Designing a minibinder for a VRR-NUC domain protein

An arginine reaches out from a loop of our target, a VRR-NUC domain containing protein, and meets both an aspartate and the backbone of an 89-residue minibinder. Everything said here about structure and binding comes from computational prediction, not from measurement.

The target sequence is: MATLTDVVPTEHFEQREFVKWFRQTYHGVRIFAVPNGGARSIATAARLKAEGVCSGVPDLFIPAWKLWVEMKRQKGGVVSAEQKDWIAYLESVGYKTMVCKGAEDAKNKIMNLQQTS

The starting binder is: MEALIQETFRTALESNNRQMERQNERFRREGDPDDLIIEEDMRAMREALRDILQAAVNDVLRENAGSPDRDERLRELLREIMREARAAQ

A model of the two together, with the target as the first chain:
Amino acid sequence: MATLTDVVPTEHFEQREFVKWFRQTYHGVRIFAVPNGGARSIATAARLKAEGVCSGVPDLFIPAWKLWVEMKRQKGGVVSAEQKDWIAYLESVGYKTMVCKGAEDAKNKIMNLQQTS
Amino acid sequence: MEALIQETFRTALESNNRQMERQNERFRREGDPDDLIIEEDMRAMREALRDILQAAVNDVLRENAGSPDRDERLRELLREIMREARAAQ
Repeated sequence: MATLTDVVPTEHFEQREFVKWFRQTYHGVRIFAVPNGGARSIATAARLKAEGVCSGVPDLFIPAWKLWVEMKRQKGGVVSAEQKDWIAYLESVGYKTMVCKGAEDAKNKIMNLQQTS
Repeated sequence: MEALIQETFRTALESNNRQMERQNERFRREGDPDDLIIEEDMRAMREALRDILQAAVNDVLRENAGSPDRDERLRELLREIMREARAAQ
């Protein structure tokens, strides 16, 4: 018994679908995946030393909107305590964050953000 | 102390640029060209990393205001940032 409700795409698949849609929809607005070993690891080291916080920096960045995006699966995706803490910290530094449960959720949240101020 | 902060930040930003260039090398060989990180992205990431690092410095300064240990706590933070930046090379 294989139905669409029995198949939960991977986080990676959802991220690729969202990024493809975003680029097709918002020409001229940059979105890119932040390398794990650069800014994310350096930022983690700074917070670990200062506040004891470990990894959890979101993967995707949209510079023009100062928006960090974390992609999760539609079902079964877990936002870790470390990820929640990083989300709060980035917002305190002046950036926006978004946690999305699949590409469709991400599309809706992005479109909703653009339709409301 | 300001000079040490600036040197630490410069090293961290340069290390991040090198990591982004390494990712681009992989994308050029095996990936989607739309995933290439362009100079605009690199400048934006440098700005974001600087904001995050500055916030960490400000947190140490605020949390240790009036403490005789403040400068040493700040040096410890900067050494850790520098260590990670150099290891990411």

That arginine is the target's Arg30. Nearby, the target offers a hydrophobic surface around Phe32, Phe61 and Trp68, and a helix carrying Ala39 and Ile42. The binder covers these with three helices and an acidic loop. Each variant is compared with the reference, the best design so far, and mutations carry forward only when a variant takes over that role.

We begin with Q19R/D41E/E84L, and computed binding goes down. The binder's Arg19 and Glu41 keep their predecessors' partners, including the salt bridge to target Arg30. Its Leu84, in helix 3, still touches target Ala45 but loses Ile42 and the hydrogen bond to Ser41. That may contribute, though no mutation is isolated.

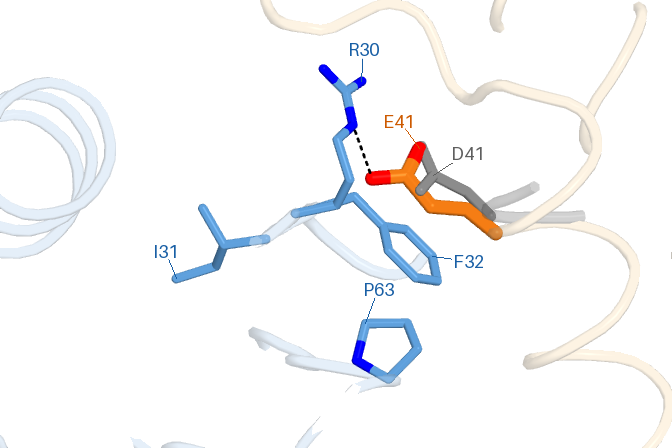
D41E near target Arg30 and Phe32, with the old side chain gray, the new one orange and target residues blue. Each close-up shows one of several predicted models, with close polar atoms joined by dashes; the text counts only contacts that most of the models share.

With Q23W/M45H, predicted affinity decreases sharply. Binder Trp23 lacks the glutamine's hydrogen bond to the backbone of target Ala33. In helix 2, the binder's Met45 lies against target Phe32, Val34, Ala39 and Trp68, whereas histidine reaches only Phe32 and Val34. A polar ring probably suits this greasy patch poorly.

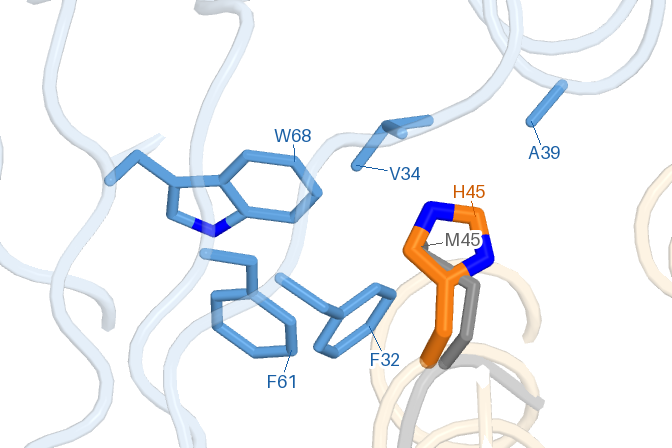
M45H among target Phe32, Val34, Ala39 and Trp68.

E40M, on its own, ranks far lower. The binder's Glu40, in helix 2, only grazes target Arg30, and the variant cannot be placed reliably, so the contacts leave this drop unexplained.

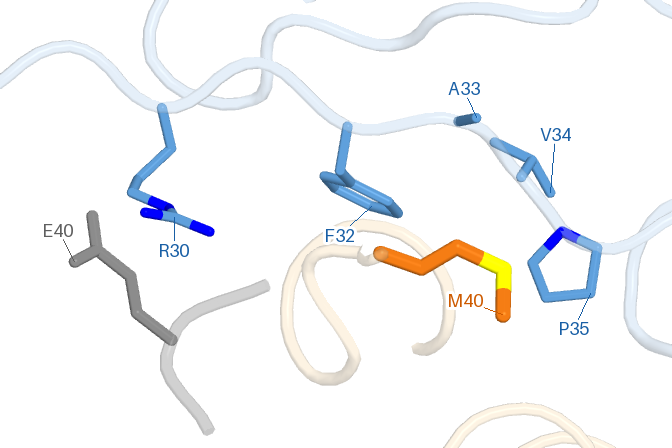
E40M, laid onto the earlier design's pose, near target Arg30 and Phe32.

Next comes N16S/D59E, which is predicted to boost binding and becomes the reference. In helix 1, binder Ser16 stays against target Ala39 without the asparagine's hydrogen bond. In helix 2, Glu59 now touches target Glu51 despite their like charges. The benefit may lie elsewhere along that helix, where binder Leu49 gains target Ala43, and binder Ile52 and Ala55 engage target Tyr89.

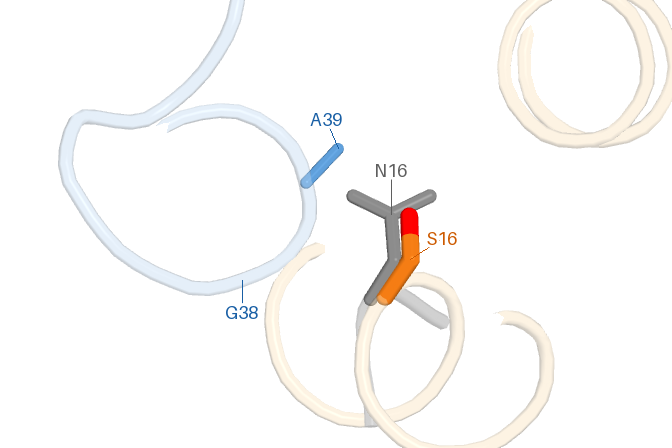
N16S beside target Gly38 and Ala39.

I38T/E84A leaves computed binding about the same and is not kept. The threonine in the binder's loop largely withdraws from target Arg30. Binder Ala84 gives up target Ser41 and Ala45 but holds on to Ile42, which suggests that the hydrogen bond to Ser41 is dispensable.

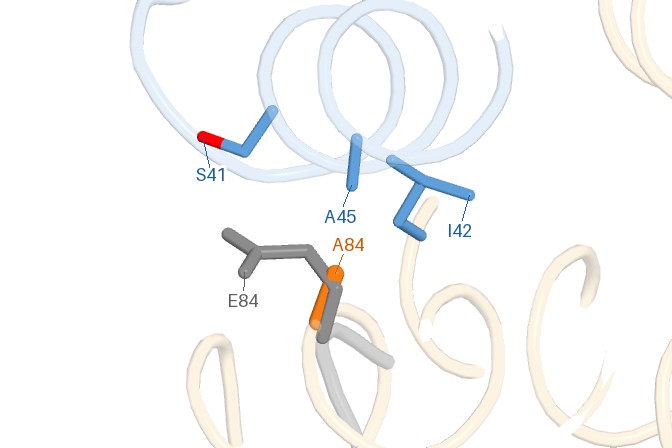
E84A facing target Ser41, Ile42 and Ala45.

D41V/A55Q/L77W is predicted to be very harmful. In the reference, binder Asp41 pairs with target Arg30, binder Ala55 meets target Tyr89, and binder Leu77 rests on target Ala46 and Lys49. Lost charge or added bulk could be responsible, but the variant yields no trustworthy arrangement to inspect.

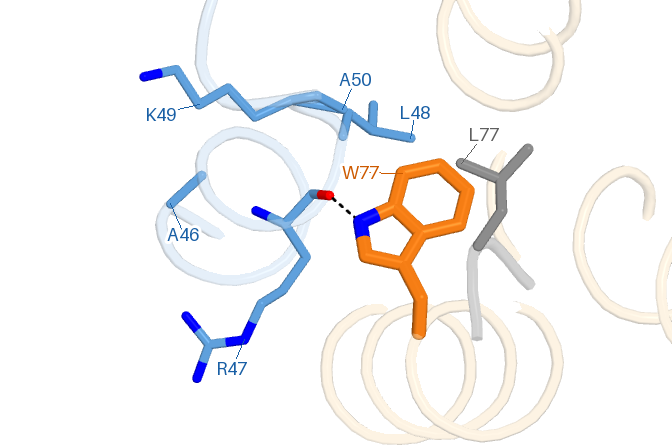
L77W near target Ala46, Lys49 and Ala50.

For A44L/E84L, computed binding goes down steeply. Binder Leu44, in helix 2, touches target Pro63 just as alanine does. The binder's Leu84 again abandons target Ser41 and Ile42, and its neighbor Ala85 loses Ile42 too. Poorer coverage of that isoleucine is one possible cause, and crowding at position 44 is another.

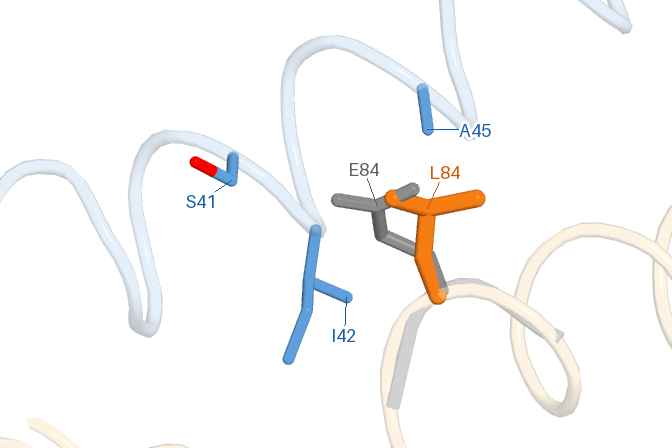
E84L beside target Ser41, Ile42 and Ala45.

The pair M45W/E47W ranks much lower. Binder Trp45 keeps the methionine's target partners, Val34, Ala39 and Trp68, while position 47 still only skims target Tyr95. Further along, binder Leu49 and Leu53 lose target Ala39 and Ile42 respectively, as though the large rings disturb the seating of helix 2.

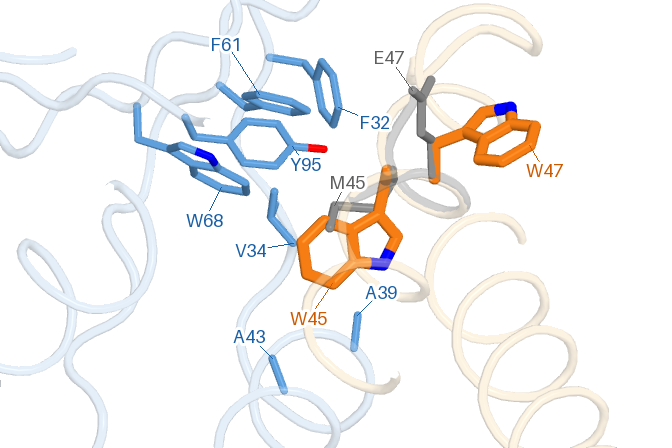
M45W/E47W with target Val34, Ala39, Trp68 and Tyr95.

Now take S15G/I38T/E84A: predicted affinity increases, and this becomes the reference. Binder Thr38 and Ala84 behave as in the earlier neutral pair, so the difference points to S15G, at least in this combination. The serine only brushes target Ile42, and glycine makes no lasting contact. However, binder Gln19 gains a hydrogen bond to the backbone of target Asn36, perhaps because helix 1 can settle differently.

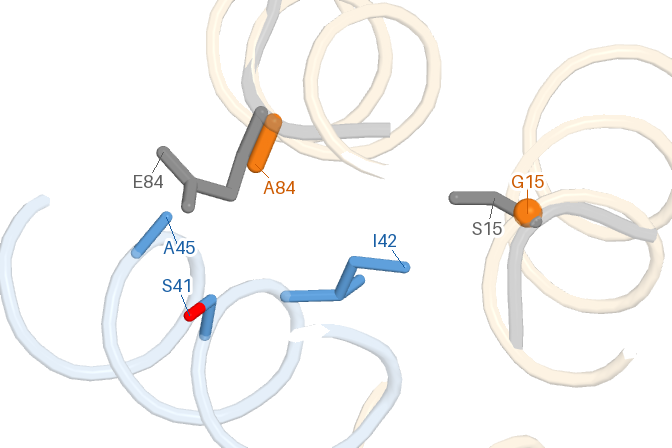
S15G and E84A around target Ser41, Ile42 and Ala45.

D41T/M45Q is predicted to diminish binding greatly. Binder Thr41 touches target Phe32 and Pro63 but cannot form the salt bridge to Arg30, and the polar Gln45 loses target Val34 and Trp68. The backbone of binder Leu36 also releases target Arg30. Both charge pairing and hydrophobic packing appear to suffer.

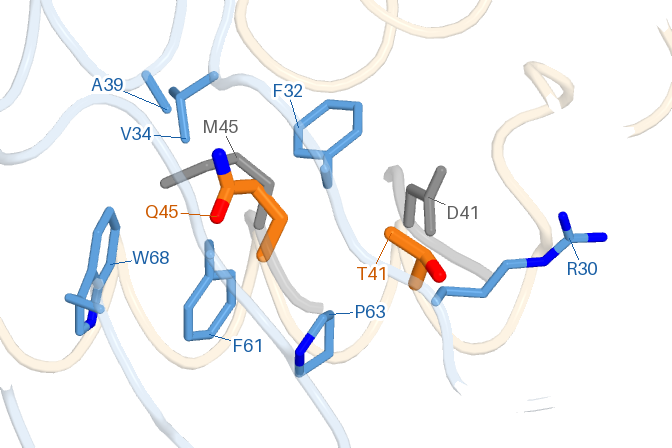
D41T/M45Q near target Arg30, Phe32, Val34 and Trp68.

The single mutation E80A is predicted to be harmless, and the reference stands. Alanine in helix 3 still touches target Lys49, although binder Glu76 loses its salt bridge to that lysine. This pairing seems to contribute little.

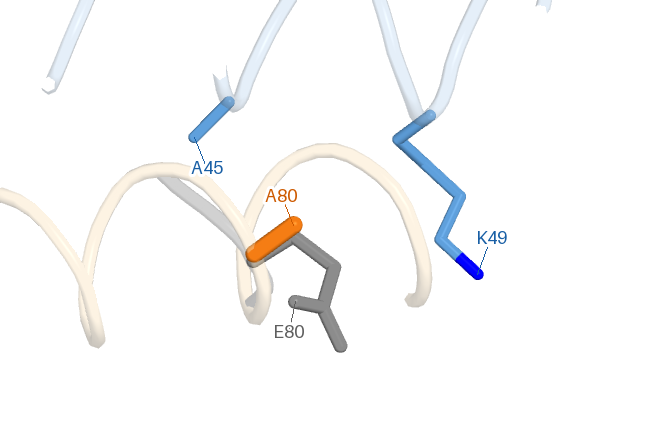
E80A beside target Ala45 and Lys49.

With E59D, the ranking holds about level, so Glu59 stays. The shorter aspartate leaves target Glu51 and just reaches Tyr89, while binder Leu53 and Glu76 lose interactions with target Ile42 and Lys49. Any relief from repulsion may be offset by those losses.

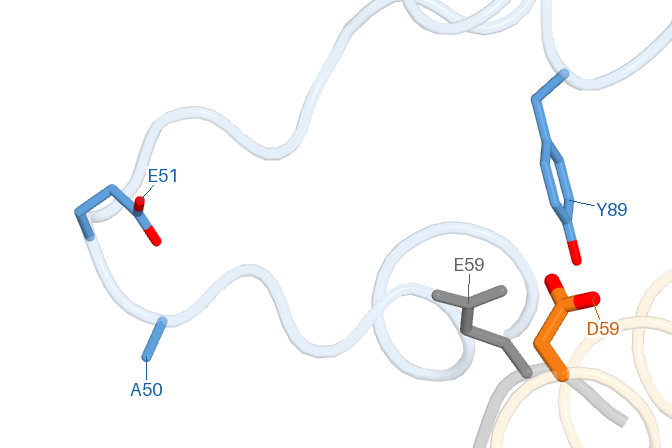
E59D near target Ala50, Glu51 and Tyr89.

D41Y/A48L/A55G sends computed binding far down. Binder Tyr41 spreads over target Phe32, Phe61 and Pro63 but forfeits the Arg30 salt bridge. Binder Leu48 trades target Phe61 for Trp68 and Leu90, and the glycine lets go of target Tyr89. The new hydrophobic contacts apparently cannot replace what is lost.

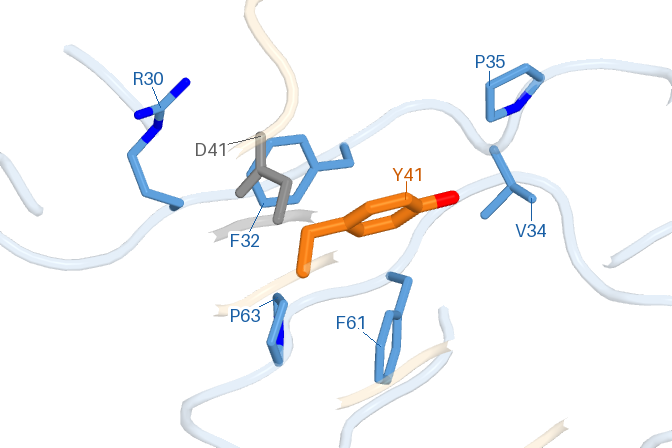
D41Y among target Arg30, Phe32, Phe61 and Pro63.

A55W alone ranks lower. The tryptophan keeps the alanine's contact with target Tyr89 and adds Val93, so the contacts do not explain the decline. The bulky ring may simply be awkward to accommodate.

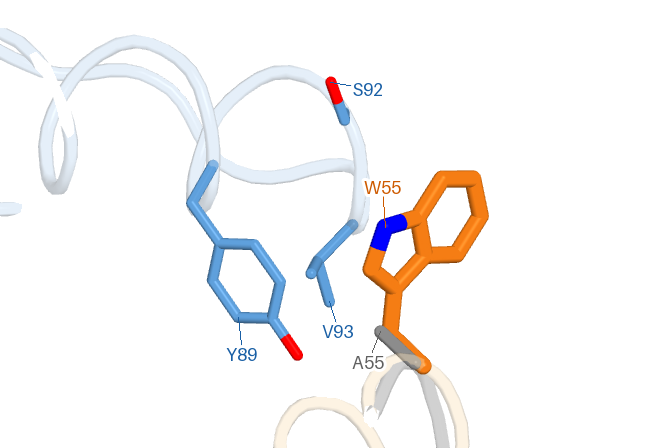
A55W beside target Tyr89, Ser92 and Val93.

Under A12V/A84T, predicted affinity decreases by a wide margin. Binder Val12 remains on target Ile42, but binder Thr84 moves from there to target Ser41. In helix 1, Ser16 loses target Ala39, and Gln19 loses target Gly38 and the bond to Asn36. Branched side chains may need more room than this junction allows.

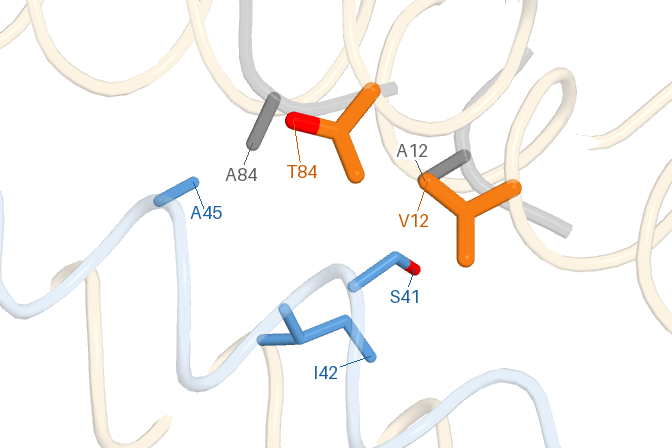
A12V/A84T around target Ser41, Ile42 and Ala45.

We turn to I37F, which is predicted to be helpful and gives a new reference. The isoleucine in the binder's loop touches target Pro35, and phenylalanine reaches Phe32 as well, plausibly because a broad aromatic face fits against both rings. Binder Met20 shifts from target Pro35 to Phe32, and binder Ala48 gains target Trp68.

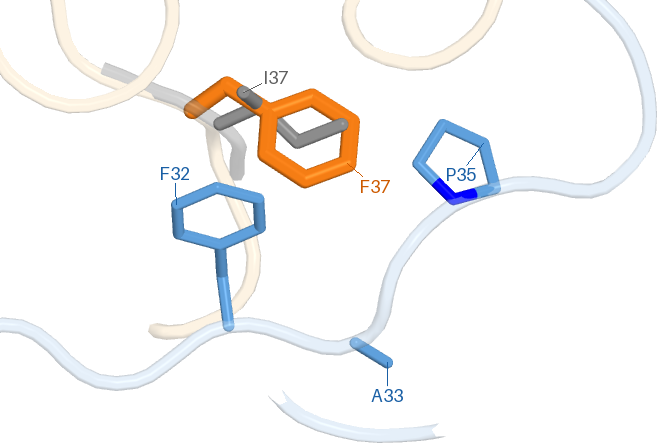
I37F with target Phe32, Ala33 and Pro35.

E80A, tried on this reference, leaves predicted affinity essentially unchanged and is not retained. The alanine touches target Leu48 in place of Lys49, and binder Glu59 and Val60 part from target Glu51 and Ala50. This edge of the interface seems forgiving.

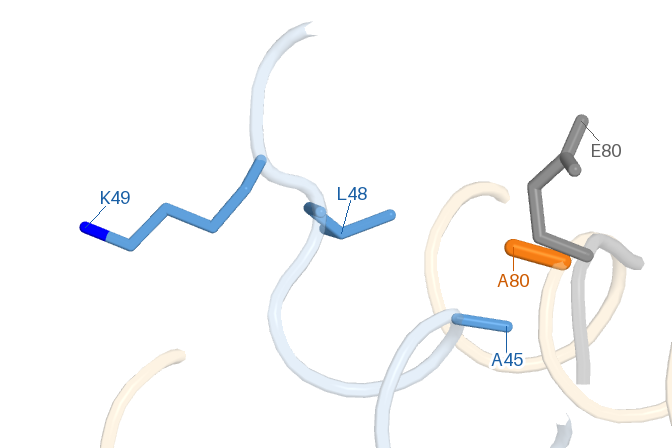
E80A near target Ala45, Leu48 and Lys49.

With Q19N/F37M, computed binding goes down. Binder Asn19 preserves the hydrogen bond to target Asn36, and binder Met37 still meets target Phe32 and Pro35. The unchanged partners offer no explanation, although a flexible chain may fit less snugly than a ring.

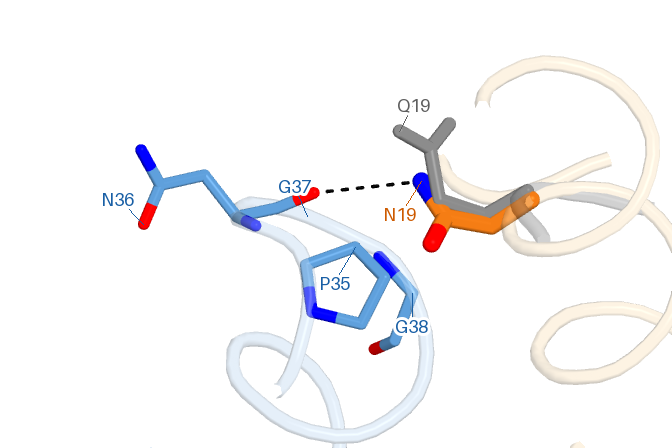
Q19N beside target Asn36, Gly37 and Gly38.

F37L/E59R is predicted to diminish binding. Binder Leu37 keeps target Phe32 but loses Pro35, while binder Arg59 turns the like-charge encounter with target Glu51 into a salt bridge. Losing the aromatic ring may outweigh that pairing, though neither mutation is tested alone.

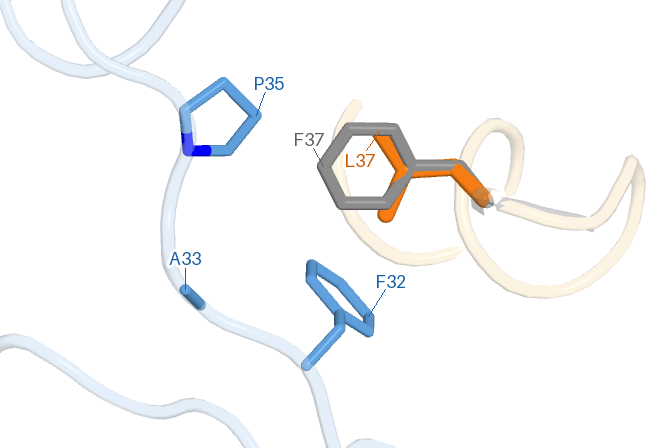
F37L near target Phe32, Ala33 and Pro35.

The best design overall therefore carries S15G/N16S/I37F/I38T/D59E/E84A. It ranks far higher than the start, and its interface is predicted with confidence.

Its sequence is: MEALIQETFRTALEGSNRQMERQNERFRREGDPDDLFTEEDMRAMREALRDILQAAVNEVLRENAGSPDRDERLRELLREIMRAARAAQ

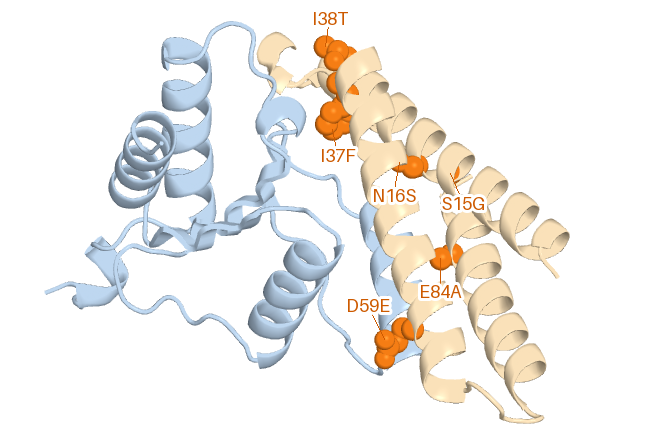
The final complex, with the target pale blue, the binder pale orange and side chains that differ from the start as orange spheres.

So what does this target want? The predictions favor an aspartate at binder position 41 for target Arg30, a methionine at 45 for the hydrophobic patch, and a phenylalanine at 37 across target Phe32 and Pro35. Of these, only the phenylalanine is isolated by a single mutation. They also favor keeping the binder's Glu40, for unclear reasons. Other support is present but untested: binder Asp32 and Asp35 pair with target Arg16, the latter also with Arg23, and binder Leu49, Ile52 and Leu53 supply a hydrophobic face.

Around that core, the predictions favor small side chains on the binder: glycine at 15, serine at 16, and alanine at 12, 44, 48, 55 and 84, though most of this evidence comes from combined mutations. They tolerate either acid at 59, and glutamate or alanine at 80. What they disfavor is giving up the acids near target Arg30, putting a polar or oversized residue at binder position 45, and adding bulk where an alanine already meets the target.